# A nanobody against the helical face of an Arabidopsis TFIIS N-terminal domain

A lone tyrosine marks the binding site studied here, a largely helical surface of an Arabidopsis TFIIS N-terminal domain-containing protein, where hydrophobic side chains lie beside acidic and basic ones. The binder is a nanobody (VHH) of 122 residues. All complexes are computed models, and the binding outcomes are predictions drawn from them, not measurements.

Target sequence: MQKQEFLELFKAAQRAAKYASDENSPEVSRCIQFVKRLKEAPASLDCDVVVNTNSIGNGIRFLRDHKNPLIRSEAELLSDLWLKYLYATGRKQKSTDSV

Starting nanobody: QVQLQESGGGLVQAGGSLRLSCAASGTVYNILVMGWYRQAPGKEREFVATITRSGRTSYADSVKGRFTISRDNAKNTVYLQMNSLKPEDTAVYYCAVLMERPGGSIRLNAYWGQGTQVTVSS

This is the structural model for those sequences.
Amino acid sequence: MQKQEFLELFKAAQRAAKYASDENSPEVSRCIQFVKRLKEAPASLDCDVVVNTNSIGNGIRFLRDHKNPLIRSEAELLSDLWLKYLYATGRKQKSTDSV
Amino acid sequence: QVQLQESGGGLVQAGGSLRLSCAASGTVYNILVMGWYRQAPGKEREFVATITRSGRTSYADSVKGRFTISRDNAKNTVYLQMNSLKPEDTAVYYCAVLMERPGGSIRLNAYWGQGTQVTVSS
Repeated sequence: MQKQEFLELFKAAQRAAKYASDENSPEVSRCIQFVKRLKEAPASLDCDVVVNTNSIGNGIRFLRDHKNPLIRSEAELLSDLWLKYLYATGRKQKSTDSV
Repeated sequence: QVQLQESGGGLVQAGGSLRLSCAASGTVYNILVMGWYRQAPGKEREFVATITRSGRTSYADSVKGRFTISRDNAKNTVYLQMNSLKPEDTAVYYCAVLMERPGGSIRLNAYWGQGTQVTVSS
């Protein structure tokens, strides 16, 4: 999976979530399927996207704050995975260096 | 700017317990995930546990049933209760967070502390 494919898949997840309700539906299932595919991407790709793509924060906030609990849960698993990858690859900022 | 202050490390006998704490302070925004990682001498960094803002937890298999992660939302503080400690748990334990950074668009940054030493003697 390349960066552009990742970004299109992330957009597709958000689009499915936009039309999803708090009930089970095809839109919920599509969103969850897309997020699961993102979690299968190589760790280096997730790290590159999270560090270098400004729109990721808005997108994950939308999914994480969604009214549907299954979408919220899957988005939380994705962000948990991102922290694990960022720490493992050394792509993190030391807290004591902030201005 | 964000500061992570870790505390609670030390020397303990095998079978004993320790409680680690990590408080996030400074310009703290929405913290998506807080977690603990560890690194023993000569080994790669290892995931220990994470907790999300909603309270969902995840643990490494090697610590399940012995360690408990928890969070105090009012204090932006994460804890790691470590029970039934083994010599293999000896490591520097690092607190880490995934945080939103506001601006023209929302960015995500990971931050980590300086670490606290945990030594488990046999």

Numbering runs sequentially along each chain and follows no antibody scheme. In the starting model, the tyrosine, target Y87, is surrounded by nanobody framework residues Y37, R45, Y94 and W112. CDR2 hydrogen-bonds to target E76 and D80, while CDR3 stretches from target L83 toward N54 and R61. Every substitution is in the nanobody and is judged against the template, the best design up to that point.

## CDR3 and the surface around target L83

Consider I106L/A110L. Relative to the template, here the starting design, predicted affinity is sharply lowered. In CDR3, I106 rests against target G57, N58 and R61 and makes backbone hydrogen bonds there, while A110 lies against target L86 and K92. The variant yields no reliable pose. Altered branching at 106 or added bulk at 110 could disturb these close fits, but the trial cannot separate them.

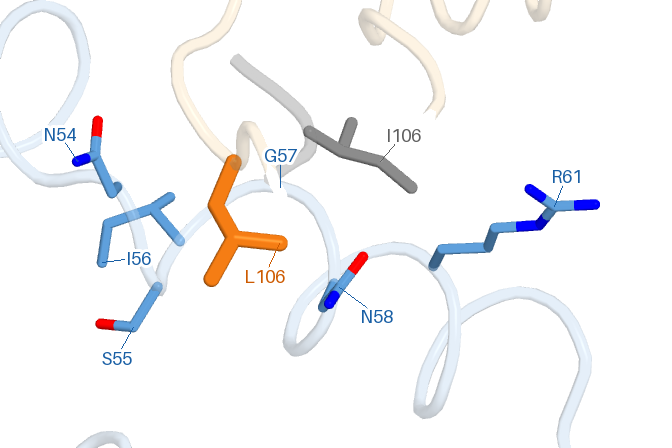
I106L near target G57, N58 and R61, with the old side chain gray, the new one orange and target residues blue. The close-ups each come from a single predicted structure, whose polar contacts are dashed; some don't hold up in repeat predictions, and the text doesn't count them.

G35V, when placed in the template, shifts predicted binding very unfavorably. G35, in CDR1, only grazes target L83, and with valine the complex cannot be modelled with confidence. Glycine may leave room that a branched side chain would crowd, so a faint contact need not mean vacant space.

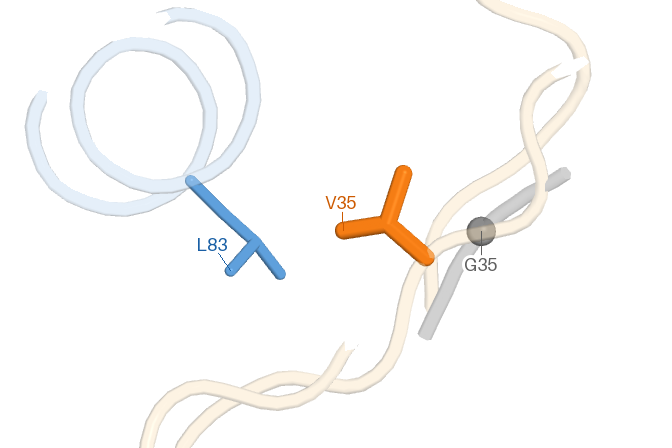
G35V beside target L83.

The A96M variant is predicted to bind worse and is dropped. At the base of CDR3, A96 lightly touches target L83 and Y87. Methionine keeps only a faint contact with Y87, and the nanobody adopts a different pose, which suggests that the longer side chain does not fit the original arrangement.

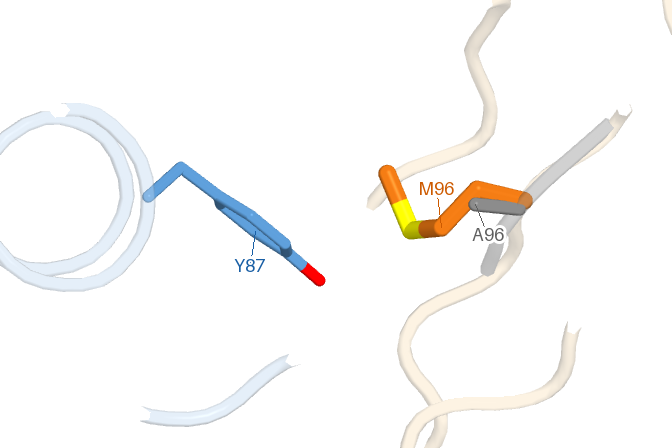
A96M near target Y87, with the old binder laid onto the new pose.

## The CDR3 flank and the CDR2 polar patch

Consider N109R. Predicted affinity is raised, and this variant becomes the template. The CDR3 asparagine hydrogen-bonds to target Q93, whereas arginine forms a salt bridge with target D97. In later models R109 instead bonds to the backbone of target V51, so the benefit may come from a long, positively charged hydrogen-bond donor with more than one available partner.

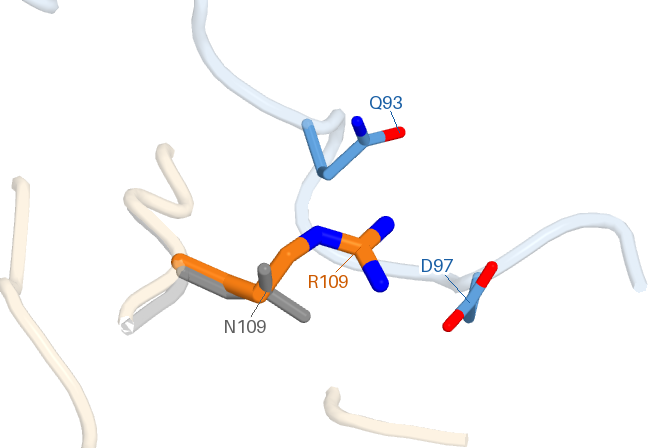
N109R with target Q93 and D97.

T52H, introduced into this template, shifts predicted binding favorably and is carried forward. The CDR2 threonine contacts target E76 through packing and a hydrogen bond. Histidine lies against target E76 and D80 and hydrogen-bonds to R64, D80 and the E76 backbone. Its ring can both donate and accept hydrogen bonds, which plausibly suits this patch of mixed charge and outweighs some packing lost by nanobody V33 and R56.

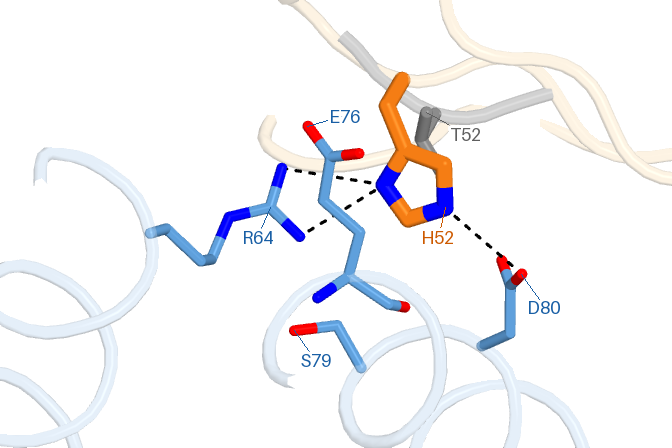
T52H among target R64, E76, S79 and D80.

## Along CDR3 and across to CDR1

The A96K/R109I variant is predicted to bind far worse and is discarded. It puts a long, charged side chain where alanine skims target L83 and Y87, and removes the arginine that bonds to the target V51 backbone. No dependable pose results. Either change could be responsible, although the methionine trial already suggests limited room at 96.

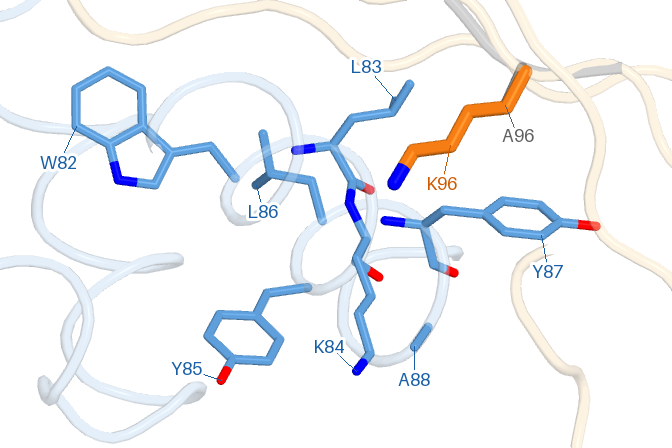
A96K near target L83 and Y87, with the variant laid onto the earlier design's pose.

Consider L32V/L98Y. Predicted affinity falls steeply relative to the template. L32, in CDR1, leans on target R64 and hydrogen-bonds to it through its backbone, while L98, in CDR3, sits against target S79 and L83. The variant has no convincing placement. Valine may be too short at one site or tyrosine too large at the other, and their effects are not resolved.

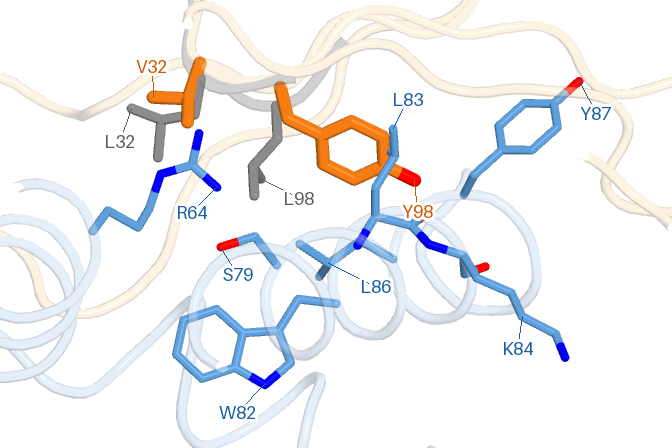
L32V/L98Y near target R64, S79 and L83, with the variant laid onto the earlier design's pose.

R109E, when placed in the template, shifts predicted binding unfavorably. Glutamate cannot donate the hydrogen bond that arginine gives to the target V51 backbone, and it finds no stable partner. Framework R45 also loses its bond to the target Y87 backbone. Together with N109R, this points to a preference for a positive donor here, near the acidic target D97.

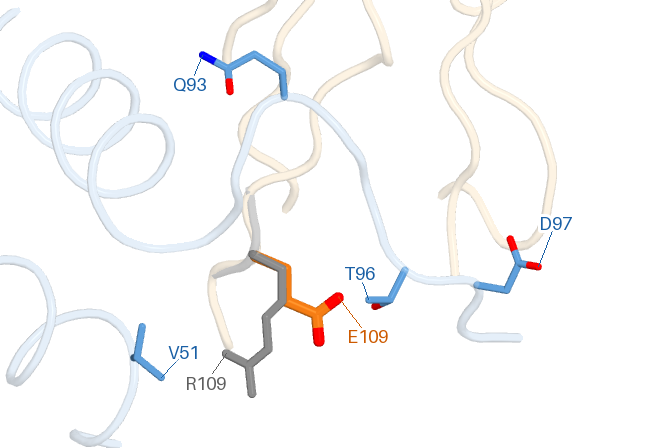
R109E with target V51, Q93 and D97.

The V97L variant brings no predicted gain or loss, and the template is retained. Near the base of CDR3, valine and leucine alike make only marginal contact with target L83, so the extra carbon appears to add nothing useful. Nanobody R56 loses a hydrogen bond to target S73 without evident cost.

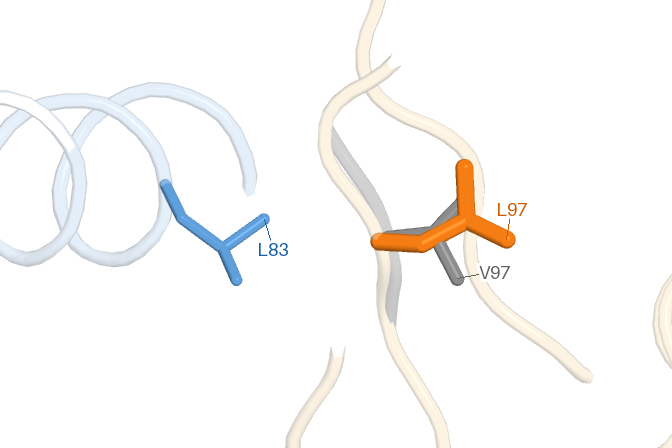
V97L beside target L83.

Consider V97S/S105Y. Predicted affinity is raised, and both substitutions enter the template. Serine at 97 remains at the fringe of target L83. Farther along CDR3, tyrosine at 105 lies against target N54, as serine did, but offers a broader surface. A close approach between the like charges of nanobody R45 and target R91 also disappears. These differences may help, but neither substitution can be credited alone.

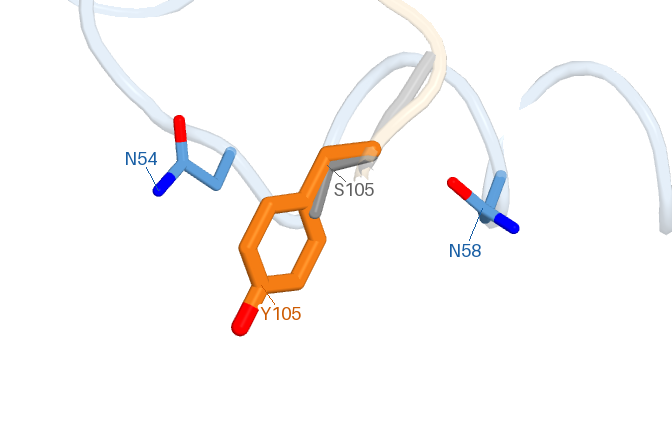
S105Y near target N54 and N58.

S97Y, made in the new template, shifts predicted binding unfavorably. Tyrosine engages target L83 no more than serine does. New contacts appear elsewhere, including a hydrogen bond from nanobody R107 to target N54, so the contacts do not explain the decline. The large ring may be awkward within the nanobody itself.

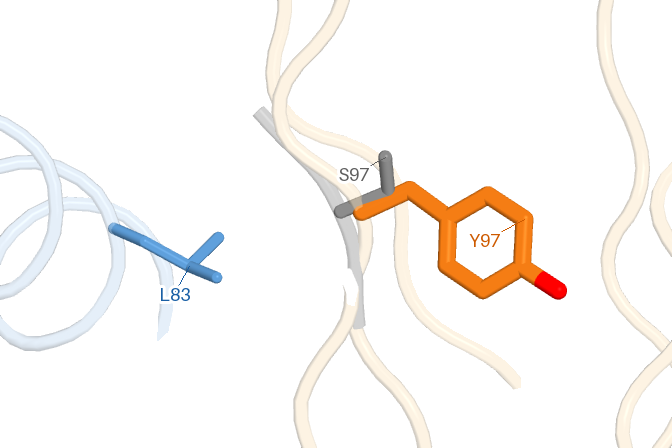
S97Y beside target L83.

The L98V variant is predicted to bind far worse and is rejected. Leucine spans target S79 and L83, whereas valine reaches only L83. Nanobody L32 and H52 also lose their hydrogen bonds to target R64. The length and shape of leucine therefore seem to help seat the neighboring loops as well as CDR3.

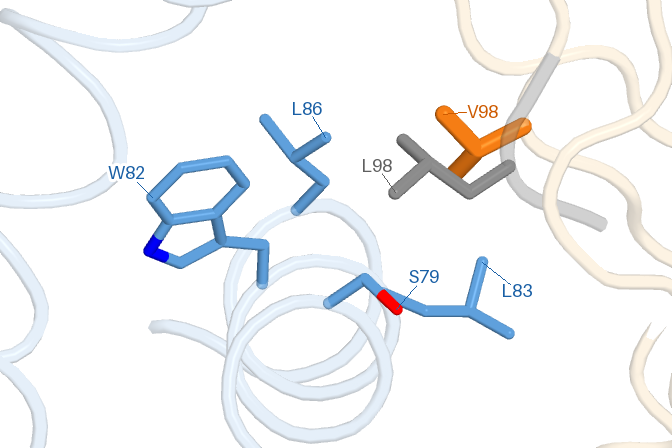
L98V with target S79, W82, L83 and L86.

Consider Y105W. Predicted affinity is essentially neither raised nor lowered, and tyrosine stays. Tryptophan keeps the contact with target N54 and extends to S55, while nanobody L98 gains contact with target W82. This polar edge of the site apparently accepts either aromatic ring without rewarding the larger one.

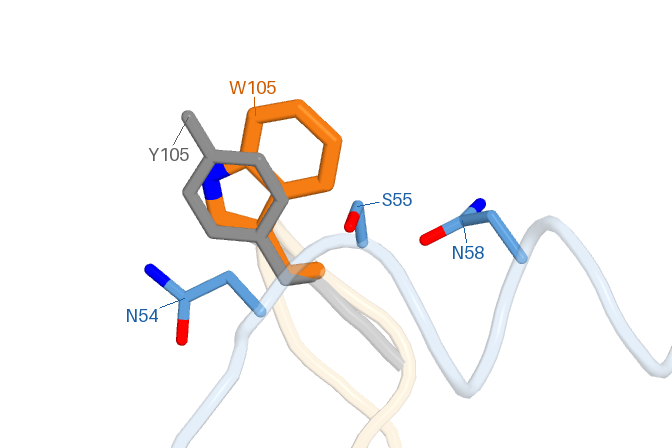
Y105W near target N54, S55 and N58.

## CDR2 and the base of CDR3

R53Y/A96N, when placed in the template, shifts predicted binding very unfavorably. In CDR2, R53 forms a salt bridge with target D65, whereas tyrosine merely brushes target R64. Asparagine at 96 presses more closely on target L83 and Y87 than alanine does, while nanobody L32 and H52 lose their hydrogen bonds to R64. The missing charge pair, crowding at 96, or both may be responsible.

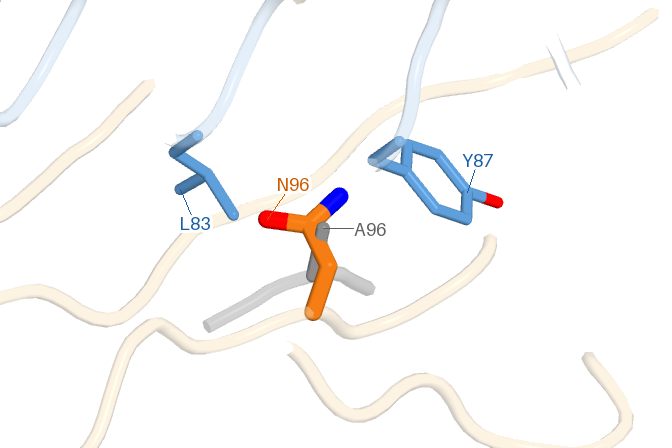
A96N against target L83 and Y87.

The S97E variant is predicted to bind worse and is set aside. Like serine, glutamate has little contact with target L83, but the adjacent nanobody L98 now loses its packing on that residue. As with tyrosine, the cost may be indirect, arising from how the base of CDR3 accommodates the side chain.

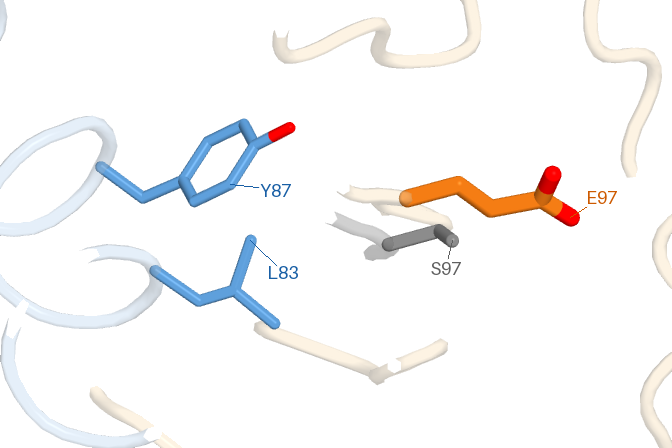
S97E near target L83 and Y87.

Consider S58T. Predicted affinity stays about level, and the template is unchanged. The CDR2 serine hydrogen-bonds to target D80, whereas threonine only grazes it, and nanobody A96 settles closer to target L83. The serine's bond seems dispensable, perhaps because nanobody T50 and H52 also engage D80.

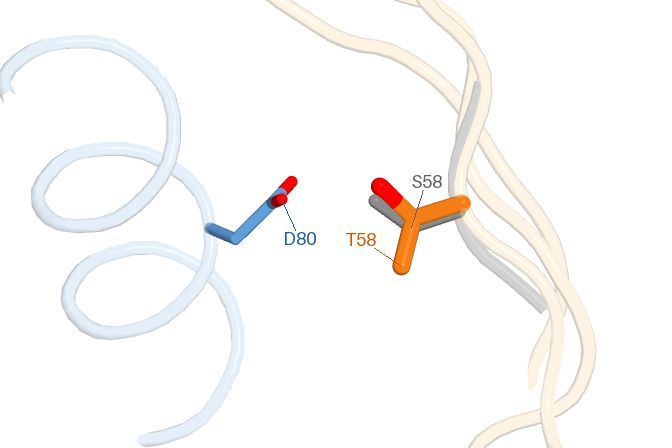
S58T beside target D80.

A96R, when placed in the template, shifts predicted binding very unfavorably. With arginine in place of the alanine near target L83 and Y87, no credible pose emerges. This single substitution shows that a change at 96 is enough to disrupt the modelled complex. Every replacement tried here is larger than alanine, making limited space the simplest explanation, and a charge beside these nonpolar surfaces probably adds to the cost.

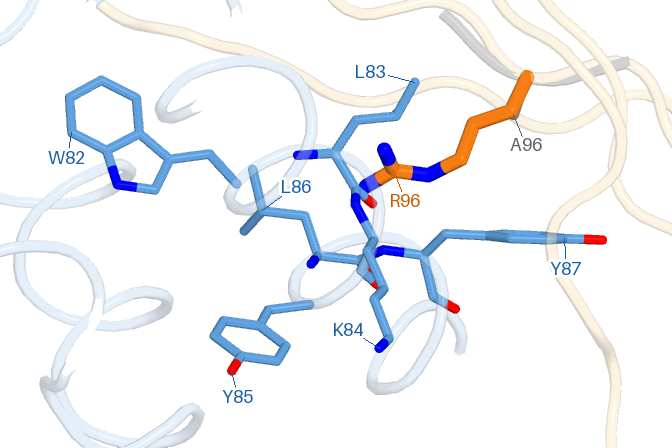
A96R near target L83 and Y87, with the variant laid onto the earlier design's pose.

## The complete interface

The best design overall carries T52H/V97S/S105Y/N109R. It is predicted to bind far better than the starting nanobody, and its interface is modelled with confidence.

Final nanobody: QVQLQESGGGLVQAGGSLRLSCAASGTVYNILVMGWYRQAPGKEREFVATIHRSGRTSYADSVKGRFTISRDNAKNTVYLQMNSLKPEDTAVYYCASLMERPGGYIRLRAYWGQGTQVTVSS

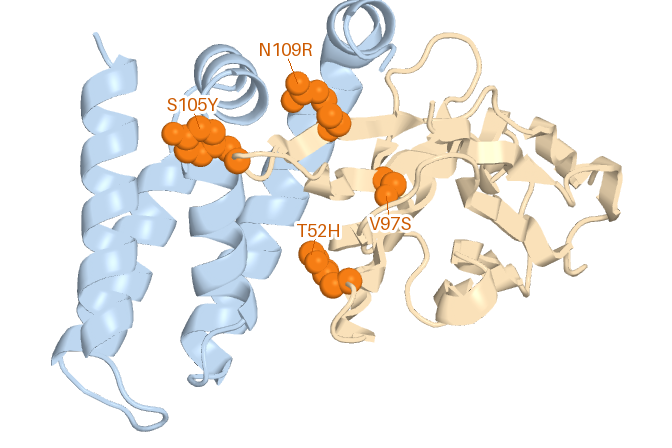
The final complex, with the target pale blue, the nanobody pale orange and the side chains that differ from the start as orange spheres.

The predictions favor a closely fitted hydrophobic center bordered by polar partners. Nanobody Y37, R45, Y94 and W112 enclose target Y87, and L108 covers target V50, G57, I60 and W82, although none of these nanobody positions is varied in the trials. Against target S79 and L83, leucine is preferred at nanobody position 98, with glycine at 35 and alanine at 96 nearby. L32, I106 and A110 are reasonable to retain, though each is tested only in a pair.

Around this center, the models favor histidine at nanobody position 52, linking target R64 and D80, and arginine at 109, within reach of the target V51 backbone or D97. Nanobody R53 and E100 supply complementary charges to target D65 and R61, though their separate contributions are unknown. Serine at 97 is favored in combination with an aromatic residue at 105, where tyrosine and tryptophan serve about equally, as do serine and threonine at 58. The predictions argue against adding bulk at 35 or 96, shortening the side chain at 98, placing tyrosine or glutamate at 97, and reversing the charge at 109.